# Fitting an antibody Fv to a RimJ/RimL family acetyltransferase

Glycine-rich loops give a binder few side chains to grip, and nearby aspartates are costly to bury without a polar partner. The site studied here combined both features with scattered proline, valine and isoleucine side chains. It belonged to a RimJ/RimL family protein N-acetyltransferase from Chitinophagaceae, and the binder was an antibody Fv. All structures and binding effects described here were computed, and none was measured.

Target sequence: MEIFASTPRLILREMIPADAPGMLALDGDPAVVQYVGGITISTLDEAREKIRFIRQQYASNRIGRWAVIEKSSNNFVGWAGLKLVTEPVHQQVNFYDVGYRFIPQYWGKGYATECAIASLKYGFEQLQPDYLYAWTDAGNAASAHVLTKVGFQLTDTFIHDGVPSNWFEISRVSWQSRIR

Starting Fv: VH: QVQLQQSDAELVKPGASVKISCKASGYISNLGVLHWVKQKPEQGLEWIGYIISGNGNTKYNEKFKGKATLTADKSSSTAYMQLNSLTSEDSAVYFCKMAGQYYWGQGTTLTVSS VL: DIVMTQSQKFMSTSLGNRVSVTCKASQNVYSKLAWFQQKPGQSPKTLIYSASNRHSGVPDRFTGSGSGTDFTLTINNVQSEDLAEYFCQQLDSLPLTFGGGTKLEIK

In silico complex, binder last:
């Protein structure tokens, strides 16, 4: 089990099969998936399949979403991190996407911000792309706020699977100037 | 669970205007992005436009510019579509639909009688 | 505008059979296609999104396939409750456009 990042309150580690109850609590909640297709899961087997899919990305791409563990409780609180996007999205292909998702009881604690900061650091230091990207449903003001706060810039809008969406970018140069 | 509740059927005269409502309930504290769709009897579905409920920004199918006006009231989780200068061609069932979750309202039947 | 064509307006079948509803886009829409079911007097219900993914609560006998311009909704083991009209919709670019529909009748 590999640890990818440690923040003041969180451990970001390799997602493992034992995380299935946490994944079910996460993706089984309609409020969590509201802006990402609205499809909930209802069984542990479905949660295990999502974990298996993420773990296949570790093998194929040497990167994928991380389990987020709260240090004070040792509880699974969500997932965050980087994903290699291999299909075209908004005129980009083969790029790293920053994302995160948290169980609602852990919302409003600044955890999305902590994970986004850690994701940028890992991405630019370990993967070393020229840019990191993200996109959000245009109705998801909370996610857009987190991305802007950590240094992403809204550079365009587009339609993603019928959903008006915002496109965010941050260059390695811009990120380096922010952390000085 | 999320539900979209639309206003009741309308019977109106040519030349009038009508305002159809779409209200979210359940877990969702806001509508997000909402699409509007027209369905005439024995015909397919037509996309009218969308509204981003949080900031009021809209996009219209060119065919419906000037015919439809989309608005939203974030505090009540309610979106509205106003149809102006009604003719018999506007007689249809109108649906609201959440963009990101694929849930449809129950539909509002509009009858424009000459 | 992207034209979505469902060439079969009506289809007739028997209980337990397999049927395929086709949808053709006038240009590449990748996998950005949804299928809807509409029973008489009801609003549409999403069956398939992203060409092949079943929406929540949709029975396994509904499957979507295809990409690019040619798409198929397959209904295995047709049941009496599948009496409905089936629409495709492309979700790649504005204006969002629908197929003309295919009415499934059960004889």
């Amino acid at each position: 089990m590999e640890i990818f990042a440690s923040t003041p309150r969180l451990i970001l580690r390799e997602m493992i099969p034992a995380d299935a109850p946490g994944m079910l609590a996460l993706d089984g909640d309609p409020a969590v998936v509201q802006y990402v297709g609205g499809i909930t899961i209802s069984t542990l087997d479905e949660a295990r399949e999502k974990i298996r899919f993420i773990r296949q990305q570790y093998a194929s791409n040497r990167i994928g979403r991380w389990a987020v563990i709260e240090k004070s409780s040792n509880n699974f609180v969500g997932w965050a991190g980087l994903k290699l996007v291999t299909e075209p999205v908004h005129q980009q292909v083969n790029f790293y996407d920053v994302g995160y998702r948290f169980i609602p009881q852990y919302w409003g604690k600044g955890y999305a911000t902590e994970c986004a900061i850690a994701s940028l650091k890992y991405g630019f230091e370990q993967l070393q792309p020229d840019y990191l990207y993200a996109w959000t449903d245009a109705g998801n003001a909370a996610s857009a706020h987190v991305l802007t706060k950590v240094g992403f810039q809204l550079t365009d809008t587009f339609i993603h699977d019928g959903v008006p969406s915002n496109w965010f970018e941050i260059s390695r140069v811009s990120w380096q100037s922010r952390i000085r | 669970q999320v539900q979209l509740q639309q206003s009741d059927a309308e019977l109106v005269k040519p030349g009038a205007s009508v305002k159809i409502s779409c209200k979210a309930s359940g877990y969702i504290s806001n509508l997000g992005v909402l699409h509007w769709v027209k369905q005439k009897p024995e015909q397919g579905l037509e996309w009218i436009g969308y509204i981003i409920s949080g900031n009021g920004n809209t996009k219209y199918n060119e065919k419906f510019k000037g015919k439809a006006t989309l608005t939203a009231d974030k505090s009540s989780s309610t979106a509205y579509m106003q149809l102006n200068s009604l003719t018999s061609e506007d007689s249809a069932v109108y649906f609201c639909k959440m963009a990101g979750q694929y849930y449809w309202g129950q539909g509002t039947t509009l009858t424009v009688s000459s | 505008d992207i034209v979505m064509t469902q060439s079969q307006k009506f289809m007739s079948t028997s209980l337990g059979n397999r049927v395929s509803v086709t949808c053709k886009a006038s240009q590449n829409v990748y996998s950005k296609l949804a299928w809807f079911q509409q029973k008489p007097g009801q609003s549409p219900k999403t069956l398939i999104y992203s060409a092949s993914n079943r929406h929540s609560g949709v029975p396994d006998r509904f499957t979507g396939s295809g990409s690019g311009t040619d798409f198929t909704l397959t209904i295995n083991n047709v049941q009496s409750e599948d009496l409905a009209e089936y629409f495709c919709q492309q979700l790649d670019s504005l204006p969002l456009t629908f197929g003309g529909g295919t009415k499934l009748e059960i004889k």

Residues are numbered sequentially along each chain, not by an antibody numbering scheme, and binder residues are marked VH or VL. In the starting model, VH CDR-H1 lay against target P30, Q34 and Y35, while both chains gathered around the target's turn from I159 to P164. Each candidate was built on the best design so far, called the template, and compared with it.

## 1. VH Y102R

The CDR-H3 edit VH Y102R was predicted to improve binding. The tyrosine had only grazed target G37 and D161, and the arginine made no persistent contact. Target Q34 also lost its contact with VH I28 and its backbone hydrogen bond with VH Q101. A positive charge may have suited a site containing aspartates, but the contacts did not explain the gain. This candidate became the template.

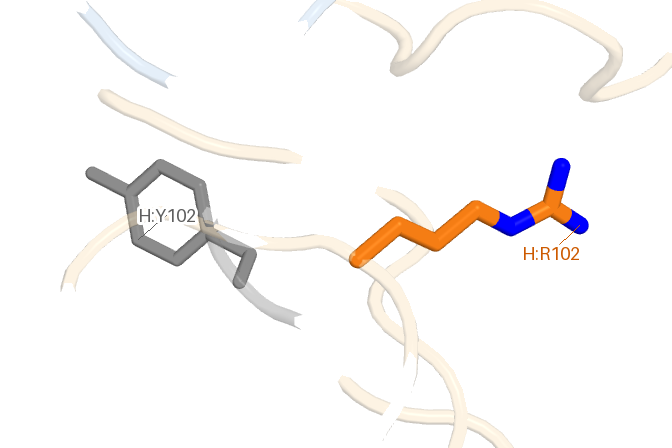
VH Y102R, with the old side chain gray and the new one orange; target residues, blue in these close-ups, are too distant to appear here. The close-ups each come from a single predicted structure, whose polar contacts are dashed; the text follows the consensus of the predictions, so the two can differ.

## 2. VH H35L and A99M

Combining VH H35L in CDR-H1 with VH A99M in CDR-H3 was predicted to destabilize the complex severely. The histidine had formed a hydrogen bond to the backbone of target G162, and the alanine had sat at the edge of G162 and V163. The candidate could not be placed reliably on the target. Leucine cannot supply that hydrogen bond, and methionine may have crowded the turn, but their effects were not separated. Neither edit was kept.

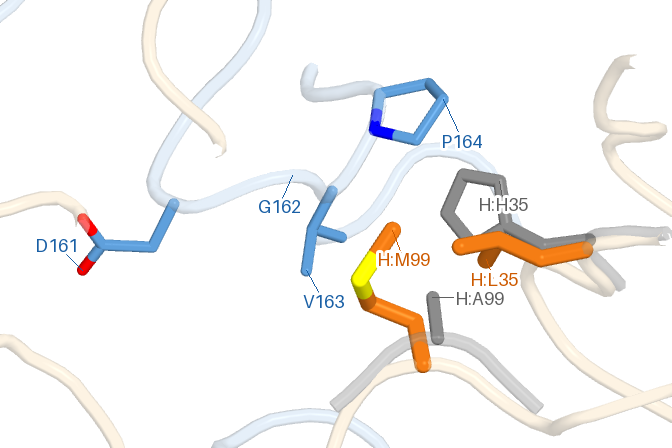
VH H35L and A99M beside target D161, G162, V163 and P164.

## 3. VH V33T and Q101Y

With VH V33T in CDR-H1 and VH Q101Y in CDR-H3, the Fv was more likely to bind, by the model. Threonine rested against target P164 just as valine had. The glutamine had only brushed target G37, whereas tyrosine lay against target D161 and formed a hydrogen bond with it. A tyrosine can cover part of an aspartate while still offering a polar partner, which may have helped, although this pair of edits could not apportion the credit. Both entered the template.

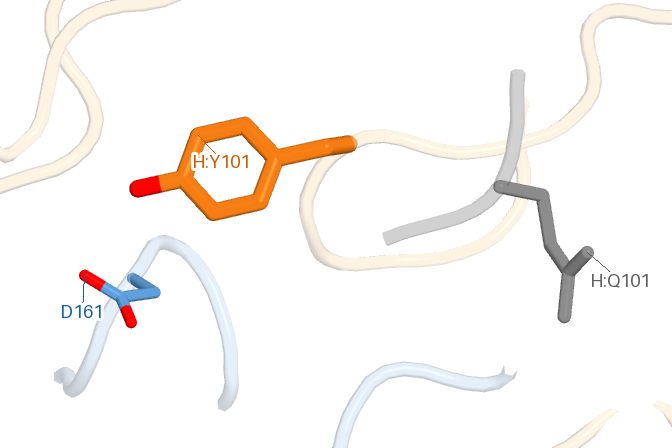
VH Q101Y and target D161.

## 4. VH Y27H, N30D and Y101V, with VL Y49G

Predicted binding was reduced by the combination of VH Y27H, N30D and Y101V with VL Y49G. The CDR-H1 edits preserved their contacts: VH H27 still met target P30, and VH D30 still hydrogen-bonded to target Y35. VH V101 gave up target D161 for a backbone hydrogen bond with G37 and contact with G38.

In the framework, glycine at VL 49 left no side chain to reach target I39, and VL L96 also lost target G162. The missing tyrosine contacts were plausible causes, though neither was tested alone. The template stayed as it was.

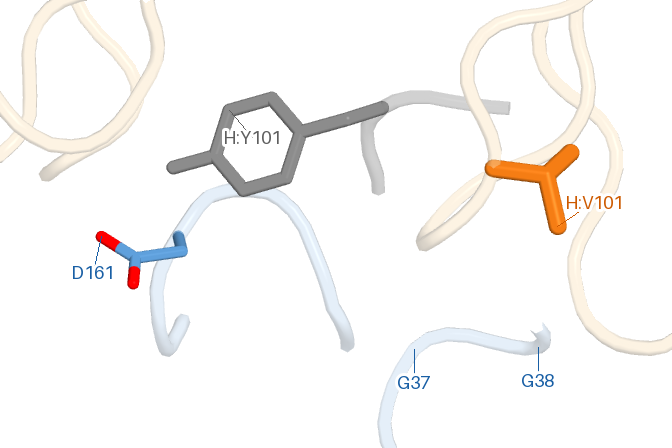
VH Y101V with target G37, G38 and D161.

## 5. VH N55Y and VL Y49N

VH N55Y in CDR-H2, paired with VL Y49N, was predicted to be deleterious. VH N55 had just reached target A138, and the larger tyrosine settled against target G139 and A141. Meanwhile, the short, polar asparagine at VL 49 failed to hold target I39. The new contacts may not have compensated for that lost hydrophobic contact, and both edits were dropped.

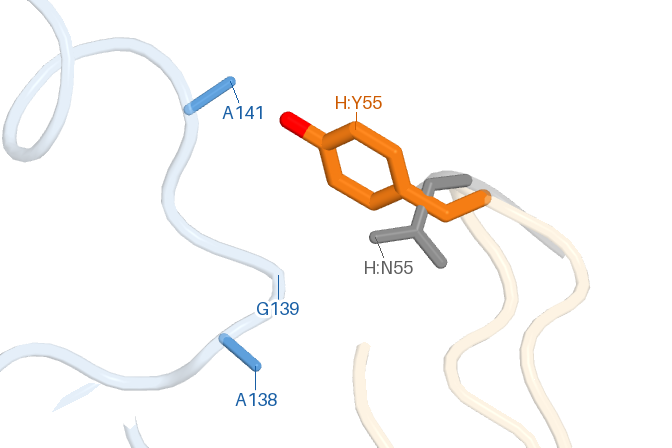
VH N55Y near target A138, G139 and A141.

## 6. VH Y50L and VL Y30F

Together, VH Y50L in CDR-H2 and VL Y30F in CDR-L1 were predicted to diminish binding sharply. Each new side chain kept its predecessor's partner, target P164 for VH L50 and target P88 for VL F30, but VH T33 lost P164. Aromatic faces fit well against proline rings, so leucine may have been a poorer match, although the missing hydroxyl at VL 30 could also have mattered. The candidate was set aside.

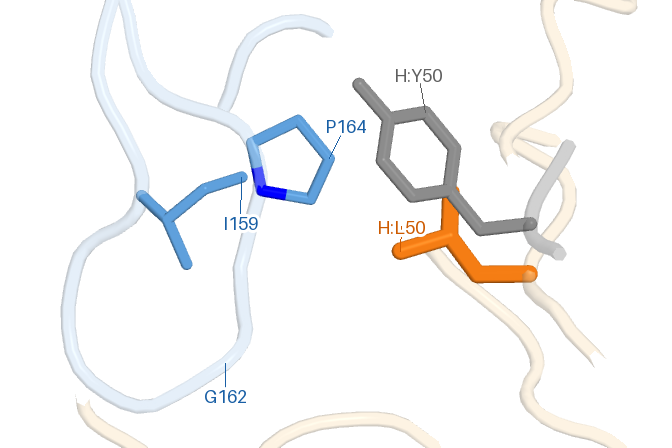
VH Y50L with target I159, G162 and P164.

## 7. VH Y27T and I28T, with VL D92N and S93Q

VH Y27T and I28T in CDR-H1, together with VL D92N and S93Q in CDR-L3, were predicted to stabilize the complex. The smaller threonines withdrew from the target helix: VH 27 now only skimmed P30, and VH 28 lost its faint contact with Q34. VL N92 remained at the fringe of target I159, where VL Q93 joined it.

Elsewhere, VL K32 gained a salt bridge with target D161. Removing the negative charge at VL 92 may have favored that pairing, but no edit was isolated. All four were carried into the template.

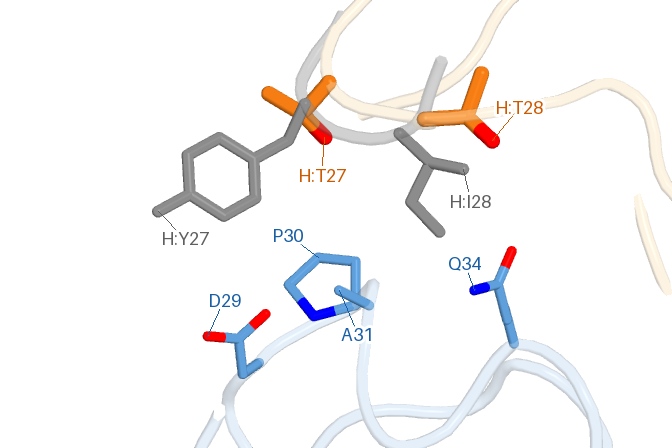
VH Y27T and I28T opposite target D29, P30, A31 and Q34.

## 8. VH T33V

Restoring valine through VH T33V made the Fv less likely to bind, by the model. Both side chains contacted target P164, and the candidate even gained contacts from VH R102 to target Q34 and from VL H55 to target I39. These changes did not account for the decline. Because the two residues are similar in shape, this single edit suggested that the hydroxyl suited the surroundings better than a methyl group. Threonine stayed.

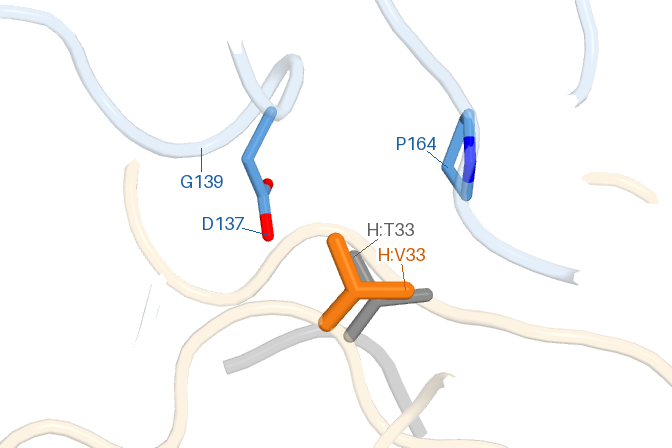
VH T33V with target D137, G139 and P164.

## 9. VL L91R

The single CDR-L3 edit VL L91R was predicted to diminish binding. Leucine had lain against target D161 and G162, with a backbone hydrogen bond to G162. Arginine kept these contacts and added a salt bridge and backbone hydrogen bonding with D161, while VH Y101 gained a backbone bond to target G37.

However, VL K32 lost its own salt bridge to D161, and VH R102 lost G37. The arginine seemed to displace an existing charge partner, perhaps also paying to shed its surrounding water. Leucine was retained.

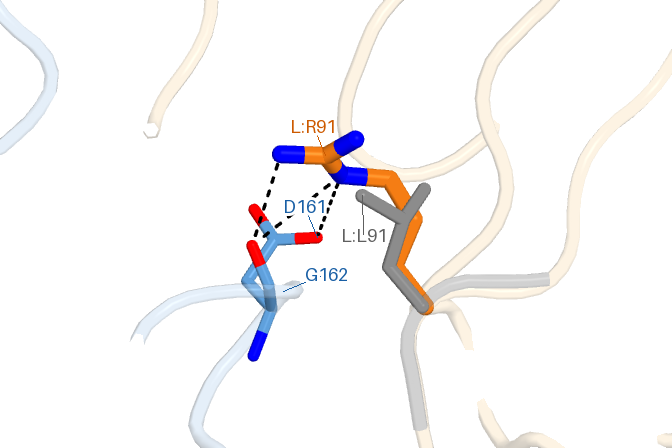
VL L91R beside target D161 and G162.

## 10. VH Y50F and G100D

A large loss of binding was predicted for VH Y50F in CDR-H2 with VH G100D in CDR-H3. Phenylalanine kept target P164 and also reached I159. The glycine had sat loosely beside target D161, G162 and V163, whereas the aspartate met G37, and VH Y101 lost its hydrogen bond to D161. Repulsion between the new carboxylate and the target's aspartates was a plausible cause. Neither edit advanced.

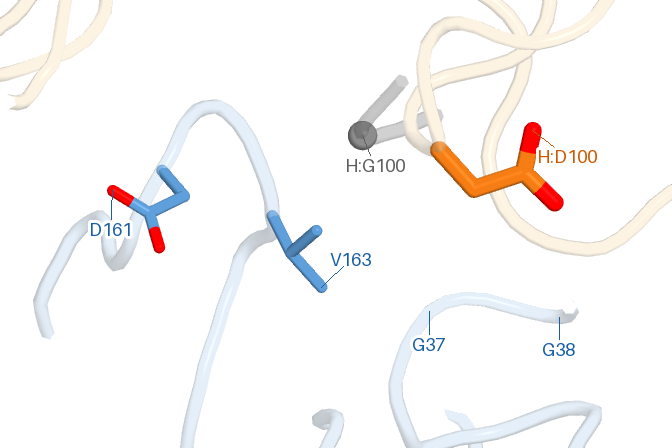
VH G100D among target G37, G38, D161 and V163.

## 11. VH S29I and Y50L, with VL L91Y and Q93N

VH S29I and Y50L, combined with VL L91Y and Q93N, were predicted to be strongly deleterious. In the template, VH S29 and VL Q93 had only light contact with target Q34 and I159, respectively, while VH Y50 and VL L91 held the P164 and D161–G162 region. No dependable binding arrangement emerged for the candidate. Altering both central residues may have spoiled the fit, but no single edit could be blamed. The template was kept.

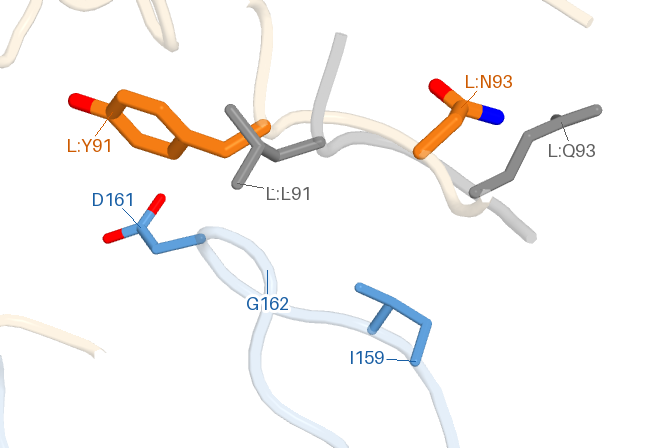
VL L91Y and Q93N near target I159, D161 and G162.

## 12. VH T33I and Y50T

Predicted binding fell steeply with VH T33I and Y50T. Both original residues had rested against target P164, and the model could not settle on a placement for the candidate. Removing the aromatic ring while making its neighbor larger and nonpolar may have disrupted the surface that received the proline. Both edits were discarded.

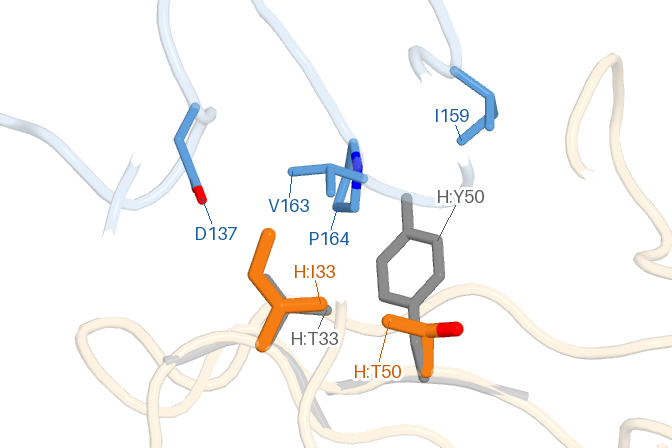
VH T33I and Y50T with target D137, I159, V163 and P164.

## 13. VH S29Q and R102Y

VH S29Q in CDR-H1 with the CDR-H3 reversion VH R102Y left predicted binding essentially unchanged. Glutamine lost the serine's slight contact with target Q34. In this template, VH R102 had hydrogen-bonded to the Q34 backbone and lain along target G37 and G38, whereas tyrosine only grazed target D161.

D161 lost its VH Y101 hydrogen bond and VL K32 salt bridge but gained a hydrogen bond from VL S50. VH Y101 picked up G38, and VL L96 lost target G162. These exchanges may have balanced out, suggesting that the arginine's advantage depended on context. The template was not replaced.

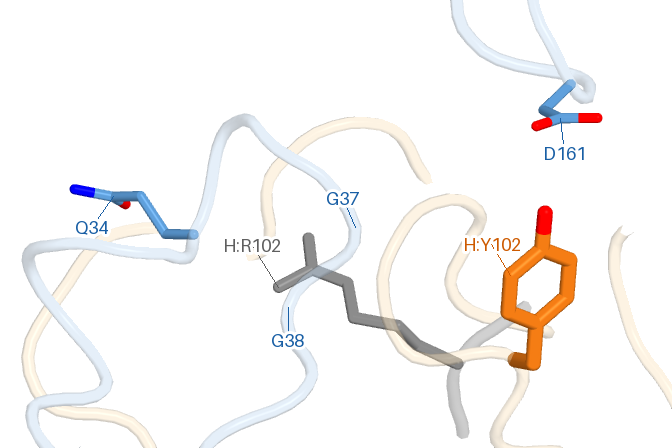
VH R102Y with target Q34, G37, G38 and D161.

## 14. VH Y50F and G100R

The pairing of VH Y50F with VH G100R was predicted to be about neutral. Phenylalanine again held target P164. Arginine extended along target Y35, V36, G37 and V163, forming a hydrogen bond to the Y35 backbone and a salt bridge with target D137. VH R102 traded G37 and G38 for a salt bridge with target D161, VL S50 replaced VH Y101 as that aspartate's hydrogen-bond partner, and Y101 gained G38.

This candidate differed from candidate 10 only at VH 100, so the model clearly preferred arginine to aspartate there, consistent with an acidic neighborhood. With no net gain, neither edit was adopted.

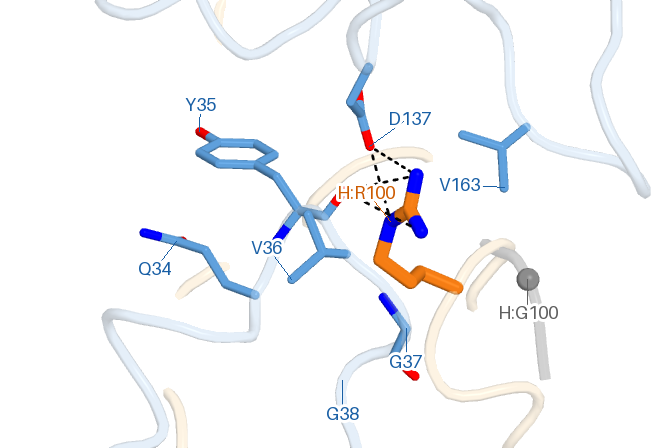
VH G100R with target Y35, V36, G37, D137 and V163.

## 15. VH N30R and VL Y49V

VH N30R in CDR-H1 and VL Y49V in the framework were predicted to destabilize the complex. The asparagine had hydrogen-bonded to target Q34, while arginine merely leaned against it. Valine, although hydrophobic, did not maintain the tyrosine's contact with target I39, perhaps because it was too short. Either loss could have contributed, and the template stood.

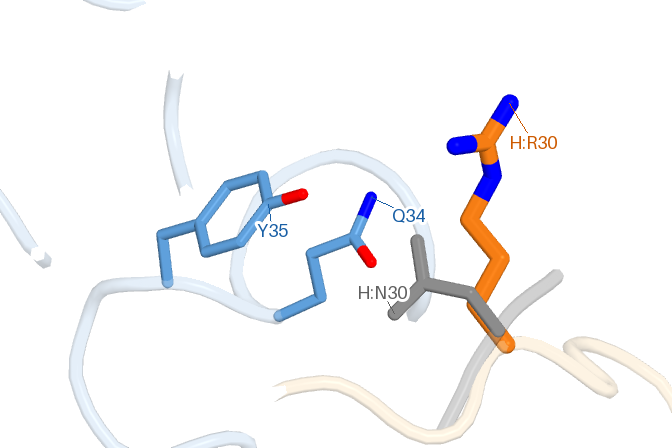
VH N30R beside target Q34 and Y35.

## The resulting Fv

The best design was candidate 7, carrying VH Y27T, I28T, V33T, Q101Y and Y102R with VL D92N and S93Q. Its predicted binding was greatly improved over the starting Fv, and its interface was modelled with confidence.

Final Fv: VH: QVQLQQSDAELVKPGASVKISCKASGTTSNLGTLHWVKQKPEQGLEWIGYIISGNGNTKYNEKFKGKATLTADKSSSTAYMQLNSLTSEDSAVYFCKMAGYRYWGQGTTLTVSS VL: DIVMTQSQKFMSTSLGNRVSVTCKASQNVYSKLAWFQQKPGQSPKTLIYSASNRHSGVPDRFTGSGSGTDFTLTINNVQSEDLAEYFCQQLNQLPLTFGGGTKLEIK

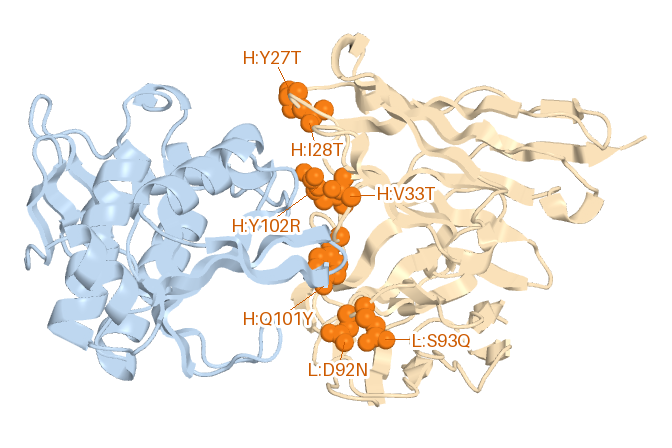
The whole final complex, with the target pale blue, the binder pale orange and side chains that differ from the start shown as orange spheres.

## What the predictions favor at this site

The predictions favored a close fit around the target's I159–P164 turn. D161 was paired with a hydrogen-bonding tyrosine at VH 101 and a positive lysine at VL 32. VH H35 and the backbone of VL L91 bonded to the G162 backbone, while leucines at VL 91, 94 and 96 supplied nonpolar cover for the turn. P164 sat against VH T33, Y50 and I52, with threonine preferred to valine at VH 33 and an aromatic ring apparently needed at VH 50.

Farther out, VL Y49 reached target I39, VL Y30 met target P88, and the polar VH N30 bonded to target Q34. VH R102 followed the Q34–G38 stretch, though its benefit was less certain, and small polar residues were acceptable at VH 27 and 28.

The predictions argued against aspartate at VH 100 and against arginine at VL 91, despite its added salt bridge. Smaller, nonaromatic residues at VH 50 or VL 49, and the VH H35L and A99M pair, also accompanied poorer predicted binding, although these were only tested in combinations. Overall, the model favored keeping the aromatic contacts and backbone hydrogen bonds while giving D161 partners that did not compete with one another.